User: The target is a MIP18 family-like domain-containing protein from Pseudomonadota.

Target sequence: MIRAEAMSEPENATVCDSIRDALRMIIDPELGRNIVDLGLIYDVSVEDGGIAHVTMTTTTKGCPASEYLKEAVRNCVWYVPGVEYAEVRLTYEPAWTPDMMAG

Starting binder: DSDEELYRLYRAARRIVAERMKELKRRLRRLEREGRGDSEEARRVRREMEEALDLLFYINRVLVEEMRRRRERAARQ

Folding the sequences together gives this model.
Amino acid sequence: MIRAEAMSEPENATVCDSIRDALRMIIDPELGRNIVDLGLIYDVSVEDGGIAHVTMTTTTKGCPASEYLKEAVRNCVWYVPGVEYAEVRLTYEPAWTPDMMAG
Amino acid sequence: DSDEELYRLYRAARRIVAERMKELKRRLRRLEREGRGDSEEARRVRREMEEALDLLFYINRVLVEEMRRRRERAARQ
């Protein structure tokens, strides 16, 4: 009972995990891999009240793929249970490098 | 078909699904405010939201495959 509360009573840390899990389903059209494994998600946090903040980047600055991914992330995060509002910030500081990829 | 036009098409398709998700989320919030968050209707709305999210992921997958095909054609020139 004590350790298994994540699914029955969402908390901020549990909601962050759910967000990361959902974001793994989004595939970058340029590289063909999910955006979490590519290292495109710099930070995920959730404030009280279900305010989610995601900081992300893309491999190609200022092009249609960048806006596509930002919108896809915002839509995905906003629909995760426990999220009331989703704020997504696109940044290139630091610039993405291939070393950021998982695995 | 430029890549920009393709991205615009898929963003438009995603917007249609996102509008459905928005309505579903409003219904769920209303049910929760009414104390009916555990009702059969609320469970149905949650299932519909899961299905809509799956559709968003599917739209993303189709775009990824289209972009892969375009890269392959370009590489064969």

Model: All structures and binding effects here come from computational prediction, not laboratory measurement.

User: The first variant puts tyrosine in place of the binder's Arg14, tryptophan in place of Lys22 and asparagine in place of Val64. On the target, Arg14 touches Tyr68 and Ala72 and salt-bridges Glu71, Lys22 meets Trp78, and Val64 covers Ile27 and Pro29. Stronger, weaker or unchanged?

Model: Much weaker, by prediction. No reliable binding arrangement emerges, and no single swap can be blamed.

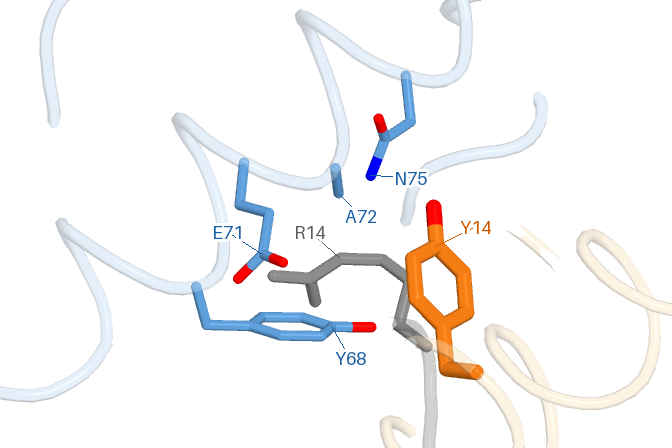
Tyrosine in place of Arg14 near target Tyr68, Glu71, Ala72 and Asn75, with the old side chain gray, the new one orange and the target blue. In every panel, a dashed line is a polar contact in that particular model; a bond that most other predictions lack is treated as absent in the text.

User: Suppose phenylalanine stands in place of Arg11, which touches the target's Tyr68 and salt-bridges Glu71. Is the binder poorer?

Model: Yes, far poorer in the model. The ring touches only Glu71, and the binder's Arg14 also loses its bridge to that residue. Here the ring seems to offer too little for the lost charge pairing.

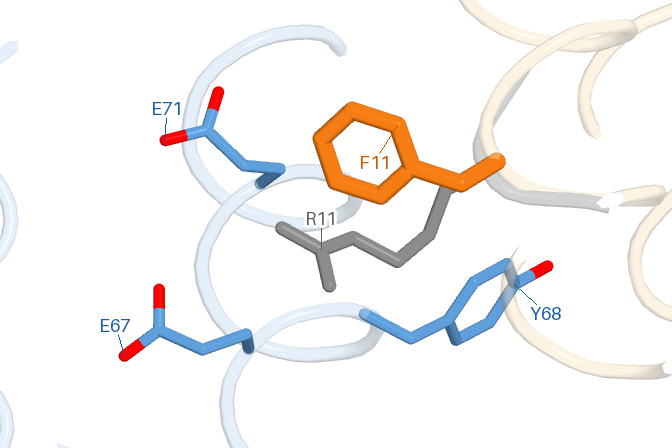
Phenylalanine in place of Arg11, with target Glu67, Tyr68 and Glu71.

User: True or false: histidine in place of Arg29, which salt-bridges the target's Glu84, favors binding.

Model: False; predicted binding is about the same. Histidine makes no lasting target contact, so the bridge appears dispensable.

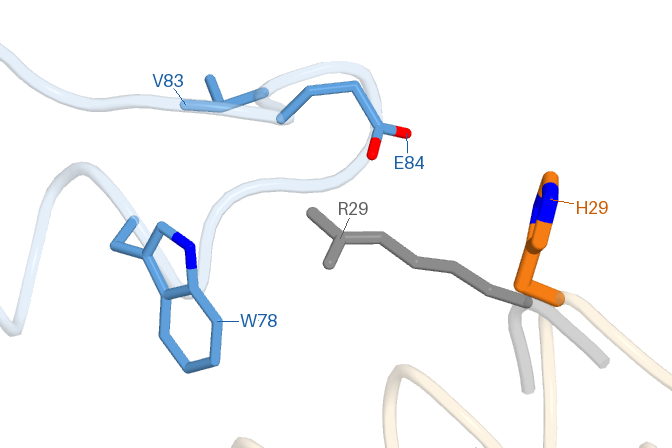
Histidine in place of Arg29, with target Trp78, Val83 and Glu84.

User: How would you sort asparagine in place of Leu63, which rests against the target's Pro29 and Tyr68?

Model: As a much weaker predicted binder. Asparagine keeps both partners and hydrogen-bonds to Tyr68, but the binder's Arg61 leaves target Ile27. A polar amide probably suits these rings less well than leucine.

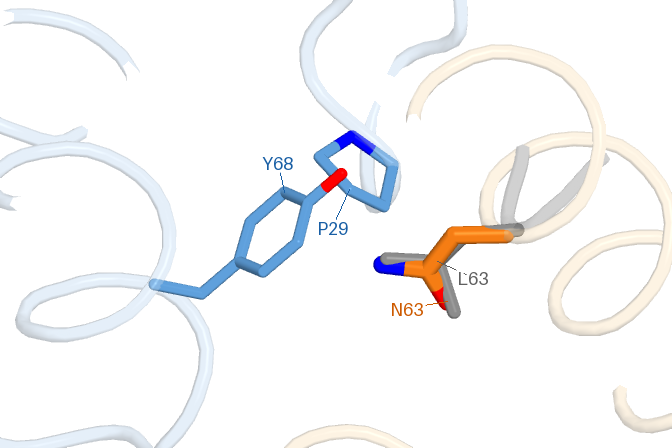
Asparagine in place of Leu63, with target Pro29 and Tyr68.

User: Asn60 touches the target's Ile26 and Ile27 and hydrogen-bonds to the Ile27 backbone and Tyr68. Would glutamate in place of Asn60 hurt?

Model: Yes, the predicted loss is large. Glutamate keeps the backbone bond and Ile26 contact, but no longer bonds to Tyr68 or nestles against Ile27. The site likely prefers a neutral amide, which both donates and accepts hydrogen bonds.

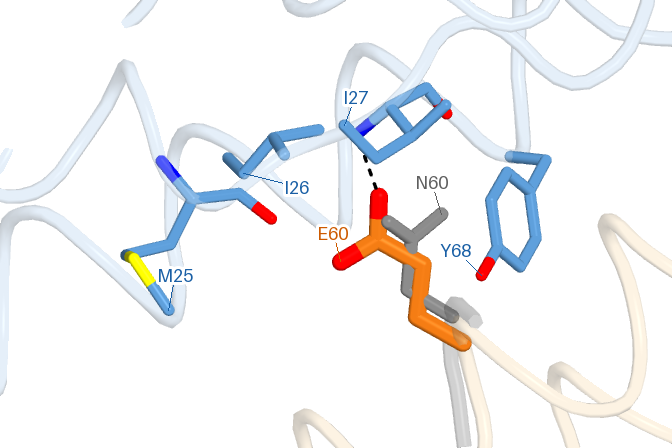
Glutamate in place of Asn60, with target Met25, Ile26, Ile27 and Tyr68.

User: True or false: alanine in place of that same Asn60 helps.

Model: False; it is predicted to hurt greatly, leaving the binder's placement uncertain. A methyl group cannot make asparagine's hydrogen bonds, which presumably anchor this helix.

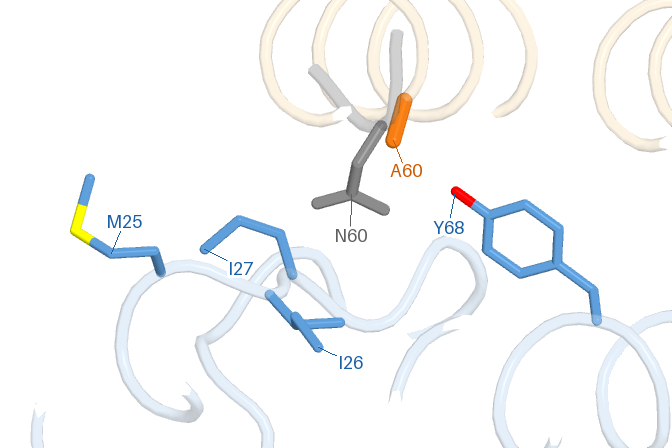
Alanine in place of Asn60, overlaid on the earlier design's pose, with target Met25, Ile26, Ile27 and Tyr68.

User: Sort glycine in place of Lys25, leucine in place of Val64 and lysine in place of Met67. Lys25 touches the target's Trp78 and bonds to its backbone and Val83's. Val64 and Met67 meet target Pro29, and Val64 also meets Ile27.

Model: Much weaker in the prediction, with no dependable docking. Losing lysine's bonds or disturbing the nonpolar cover on Pro29 could each contribute.

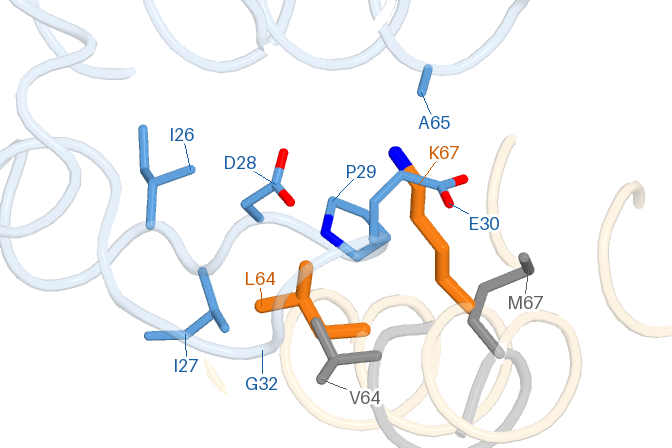
Leucine in place of Val64 and lysine in place of Met67, overlaid on the earlier design's pose, with target Ile26 through Glu30, Gly32 and Ala65.

User: Suppose we have arginine in place of Lys22, beside target Trp78, and glycine in place of Asn60, which links target Ile27 and Tyr68. Poorer?

Model: Yes, far poorer as modelled. Arginine still meets Trp78, but glycine only grazes Tyr68, and the binder's Leu63 leaves target Pro29. The other Asn60 variants make glycine the likelier cause, though it isn't isolated.

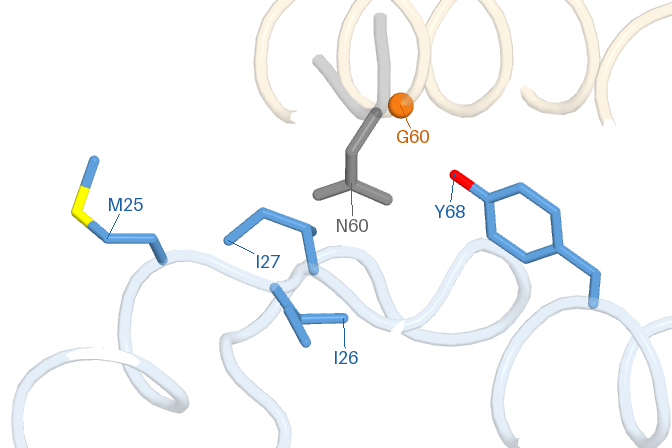
Glycine in place of Asn60, with target Met25, Ile26, Ile27 and Tyr68.

User: Tyr7 contacts the target's Pro29, Pro64, Ala65 and Tyr68. True or false: alanine in place of Tyr7 favors binding.

Model: False; predicted binding falls sharply, and the model cannot place the binder with confidence. Alanine is probably too small to fill this largely nonpolar patch.

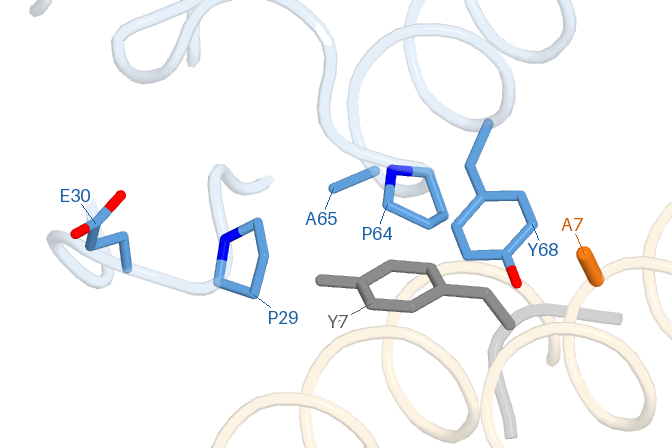
Alanine in place of Tyr7, with target Pro29, Glu30, Pro64, Ala65 and Tyr68.

User: Where do histidine in place of Arg11 and histidine in place of Leu63 fall? Both old residues touch target Tyr68; Arg11 also pairs with Glu71, and Leu63 meets Pro29.

Model: Much weaker, by computation. His11 hydrogen-bonds to Glu71, but the binder's Arg14 loses its bridge there. His63 keeps only Tyr68, and the binder's Met67 also leaves Pro29. Either loss could matter.

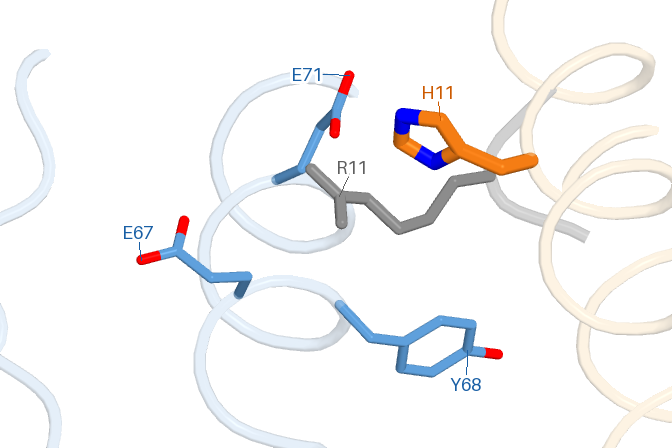
Histidine in place of Arg11, with target Glu67, Tyr68 and Glu71.

User: Suppose isoleucine stands in place of Arg14, which meets target Tyr68, Glu71 and Ala72, and methionine in place of Leu56, which touches target Tyr79. Poorer?

Model: No, better in the prediction, and this becomes the best design so far. Ile14 lies against Tyr68 and Ala72, Met56 reaches Asn75, Cys76 and Tyr79, and the binder's Tyr10 gains Tyr68. Broader nonpolar contact plausibly outweighs the lost salt bridge, though the swaps share the credit.

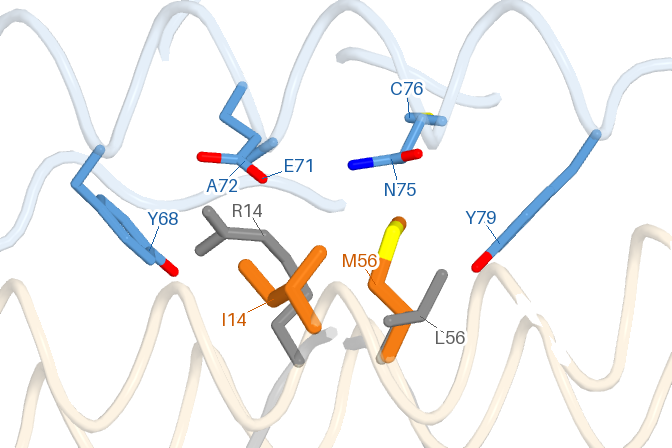
Isoleucine in place of Arg14 and methionine in place of Leu56, with target Tyr68, Glu71, Ala72, Asn75, Cys76 and Tyr79.

User: True or false: on that new design, tryptophan in place of Met21, which touches target Trp78 and Tyr79, helps.

Model: False; modelled binding hardly moves, so the swap is dropped. Tryptophan keeps both partners, while the binder's Lys25 loses Trp78. The bulk may just displace a neighbor.

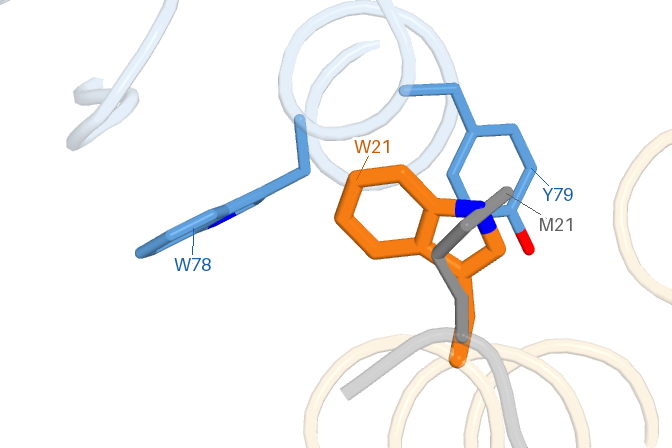
Tryptophan in place of Met21, with target Trp78 and Tyr79.

User: And lysine in place of Arg29, the partner of target Glu84: stronger, weaker or unchanged?

Model: Essentially unchanged in the model, so arginine stays. Lysine keeps a bridge that, judging by histidine, matters little.

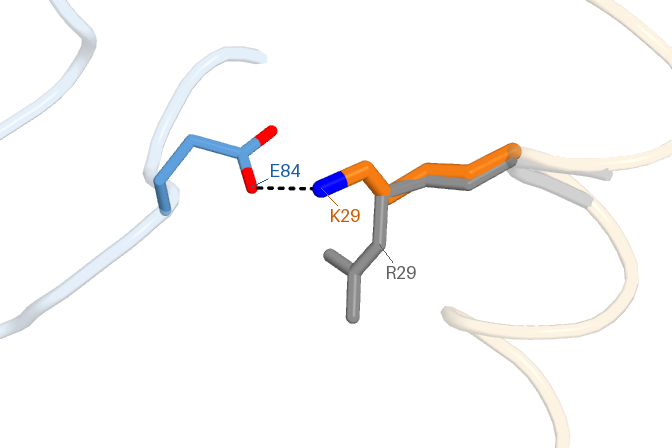
Lysine in place of Arg29, with target Glu84.

User: Would arginine in place of Tyr7, over target Pro29, Pro64, Ala65 and Tyr68, make a poorer binder?

Model: Yes, a far poorer one by prediction. Arginine retains only Pro64, and the binder's Arg11 and Arg15 lose bridges to target Glu71. With the alanine result, this suggests the patch needs a broad ring.

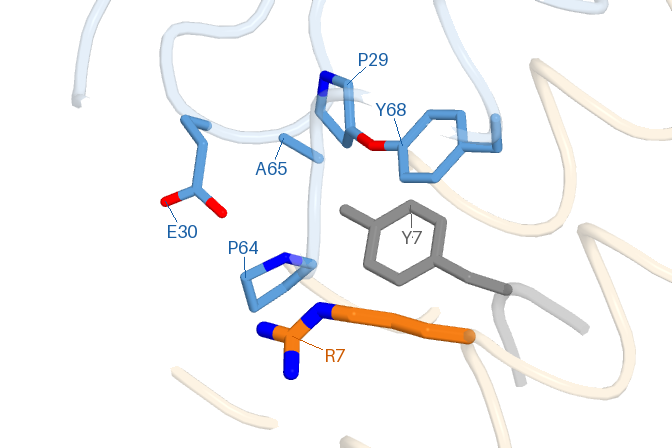
Arginine in place of Tyr7, with target Pro29, Glu30, Pro64, Ala65 and Tyr68.

User: Phe57 touches target Met25 and Cys76, while Arg61 touches Ile27 and bonds to the Met25 backbone. True or false: tryptophan in place of Phe57 with methionine in place of Arg61 favors binding.

Model: False; predicted binding is weaker. Trp57 takes over the bond to Met25 and Met61 keeps Ile27, but both Trp57 and the binder's Met56 lose Cys76. The larger ring may fit poorly, though either swap could be responsible.

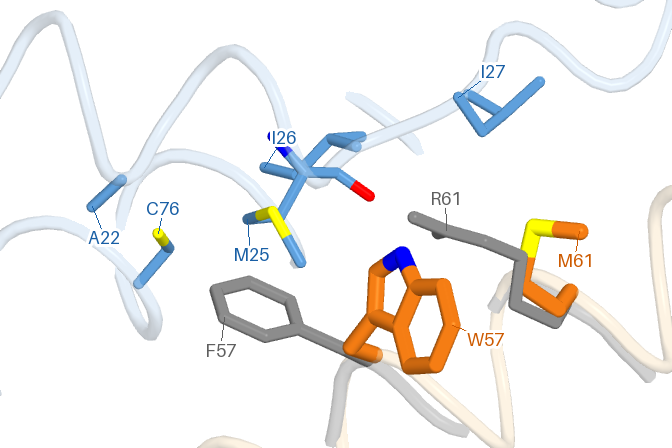
Tryptophan in place of Phe57 and methionine in place of Arg61, with target Ala22, Met25, Ile26, Ile27 and Cys76.

User: Sort phenylalanine in place of Arg11 on the best design so far, where the arginine touches target Glu67 and Tyr68 and salt-bridges Glu71.

Model: Stronger in the prediction, and it is carried forward. The ring now lies against Glu67, Tyr68 and Glu71, and the binder's Lys25 gains a bond to the target's Val80 backbone. This swap hurt the starting design; Ile14 and Met56 apparently let the ring settle, and there is no Arg14 bridge left to lose.

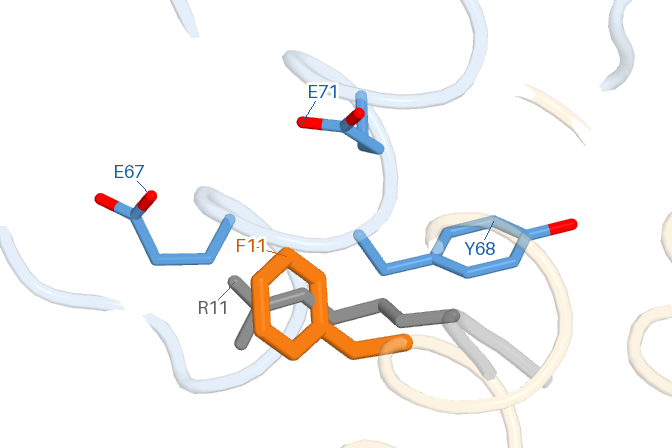
Phenylalanine in place of Arg11, with target Glu67, Tyr68 and Glu71.

User: Suppose we add glycine in place of Ala18, leucine in place of Met21 and arginine in place of Lys22. On the target, Ala18 touches Glu71 and Asn75, Met21 touches Trp78 and Tyr79, and Lys22 touches Trp78. Poorer?

Model: No, modelled binding improves, making this the best design so far. Gly18 only brushes Asn75, Leu21 meets Asn75 and Tyr79, and Arg22 keeps Trp78. The binder's Ile14 gains a backbone hydrogen bond to Asn75. Glycine may let the helices approach more closely, but no swap is isolated.

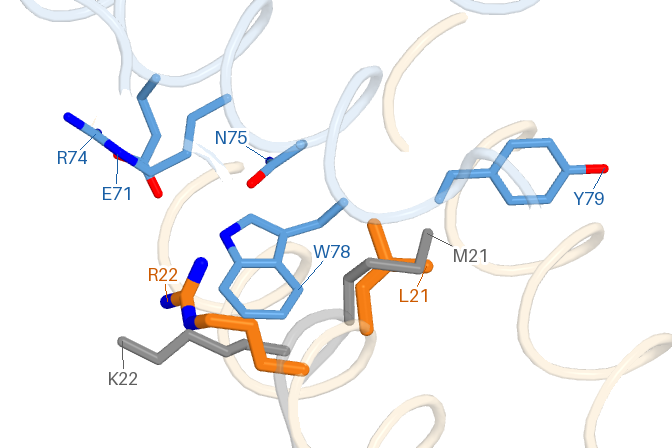
Leucine in place of Met21 and arginine in place of Lys22, with target Glu71, Arg74, Asn75, Trp78 and Tyr79.

User: Ile14 now meets target Tyr68, Glu71, Ala72 and Asn75, and Arg29 pairs with Glu84. True or false: methionine in place of Ile14 with lysine in place of Arg29 helps.

Model: False; predicted binding is about equal, so neither is kept. Both retain their partners, as might be expected from similar chemistry.

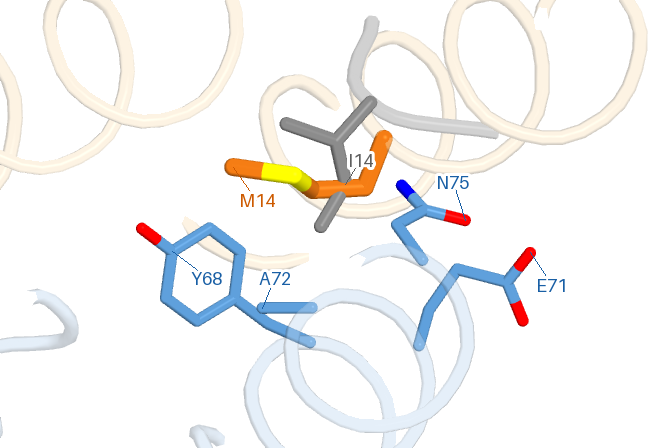
Methionine in place of Ile14, with target Tyr68, Glu71, Ala72 and Asn75.

User: Which design is best overall?

Model: The one carrying Phe11, Ile14, Gly18, Leu21, Arg22 and Met56. It is predicted to bind far better than the start, with a confidently modelled interface.

Its sequence: DSDEELYRLYFAAIRIVGERLRELKRRLRRLEREGRGDSEEARRVRREMEEALDLMFYINRVLVEEMRRRRERAARQ

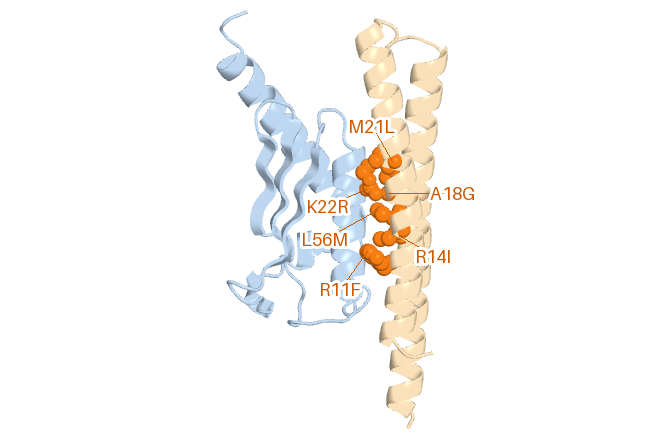
The final complex, with the target pale blue, the binder pale orange and the changed side chains as orange spheres.

User: What does this target want from a binder?

Model: The predictions favor a broad ring at binder position 7, against target Pro29, Pro64 and Ala65, and asparagine at 60, bonding to the target's Ile27 backbone and Tyr68. They favor nonpolar leucine at 63, against Pro29 and Tyr68. Keeping the binder's Lys25, Phe57, Arg61, Val64 and Met67 looks prudent, though they changed only in combinations.

Along the target helix from Tyr68 to Tyr79, they favor nonpolar side chains: isoleucine or methionine at binder position 14, methionine at 56 and, with those installed, phenylalanine at 11. Gly18, Leu21 and Arg22 help as a group, while position 29 is tolerant. The predictions argue against shrinking or charging positions 7 and 60, making 63 polar, or assuming a swap behaves alike in every background.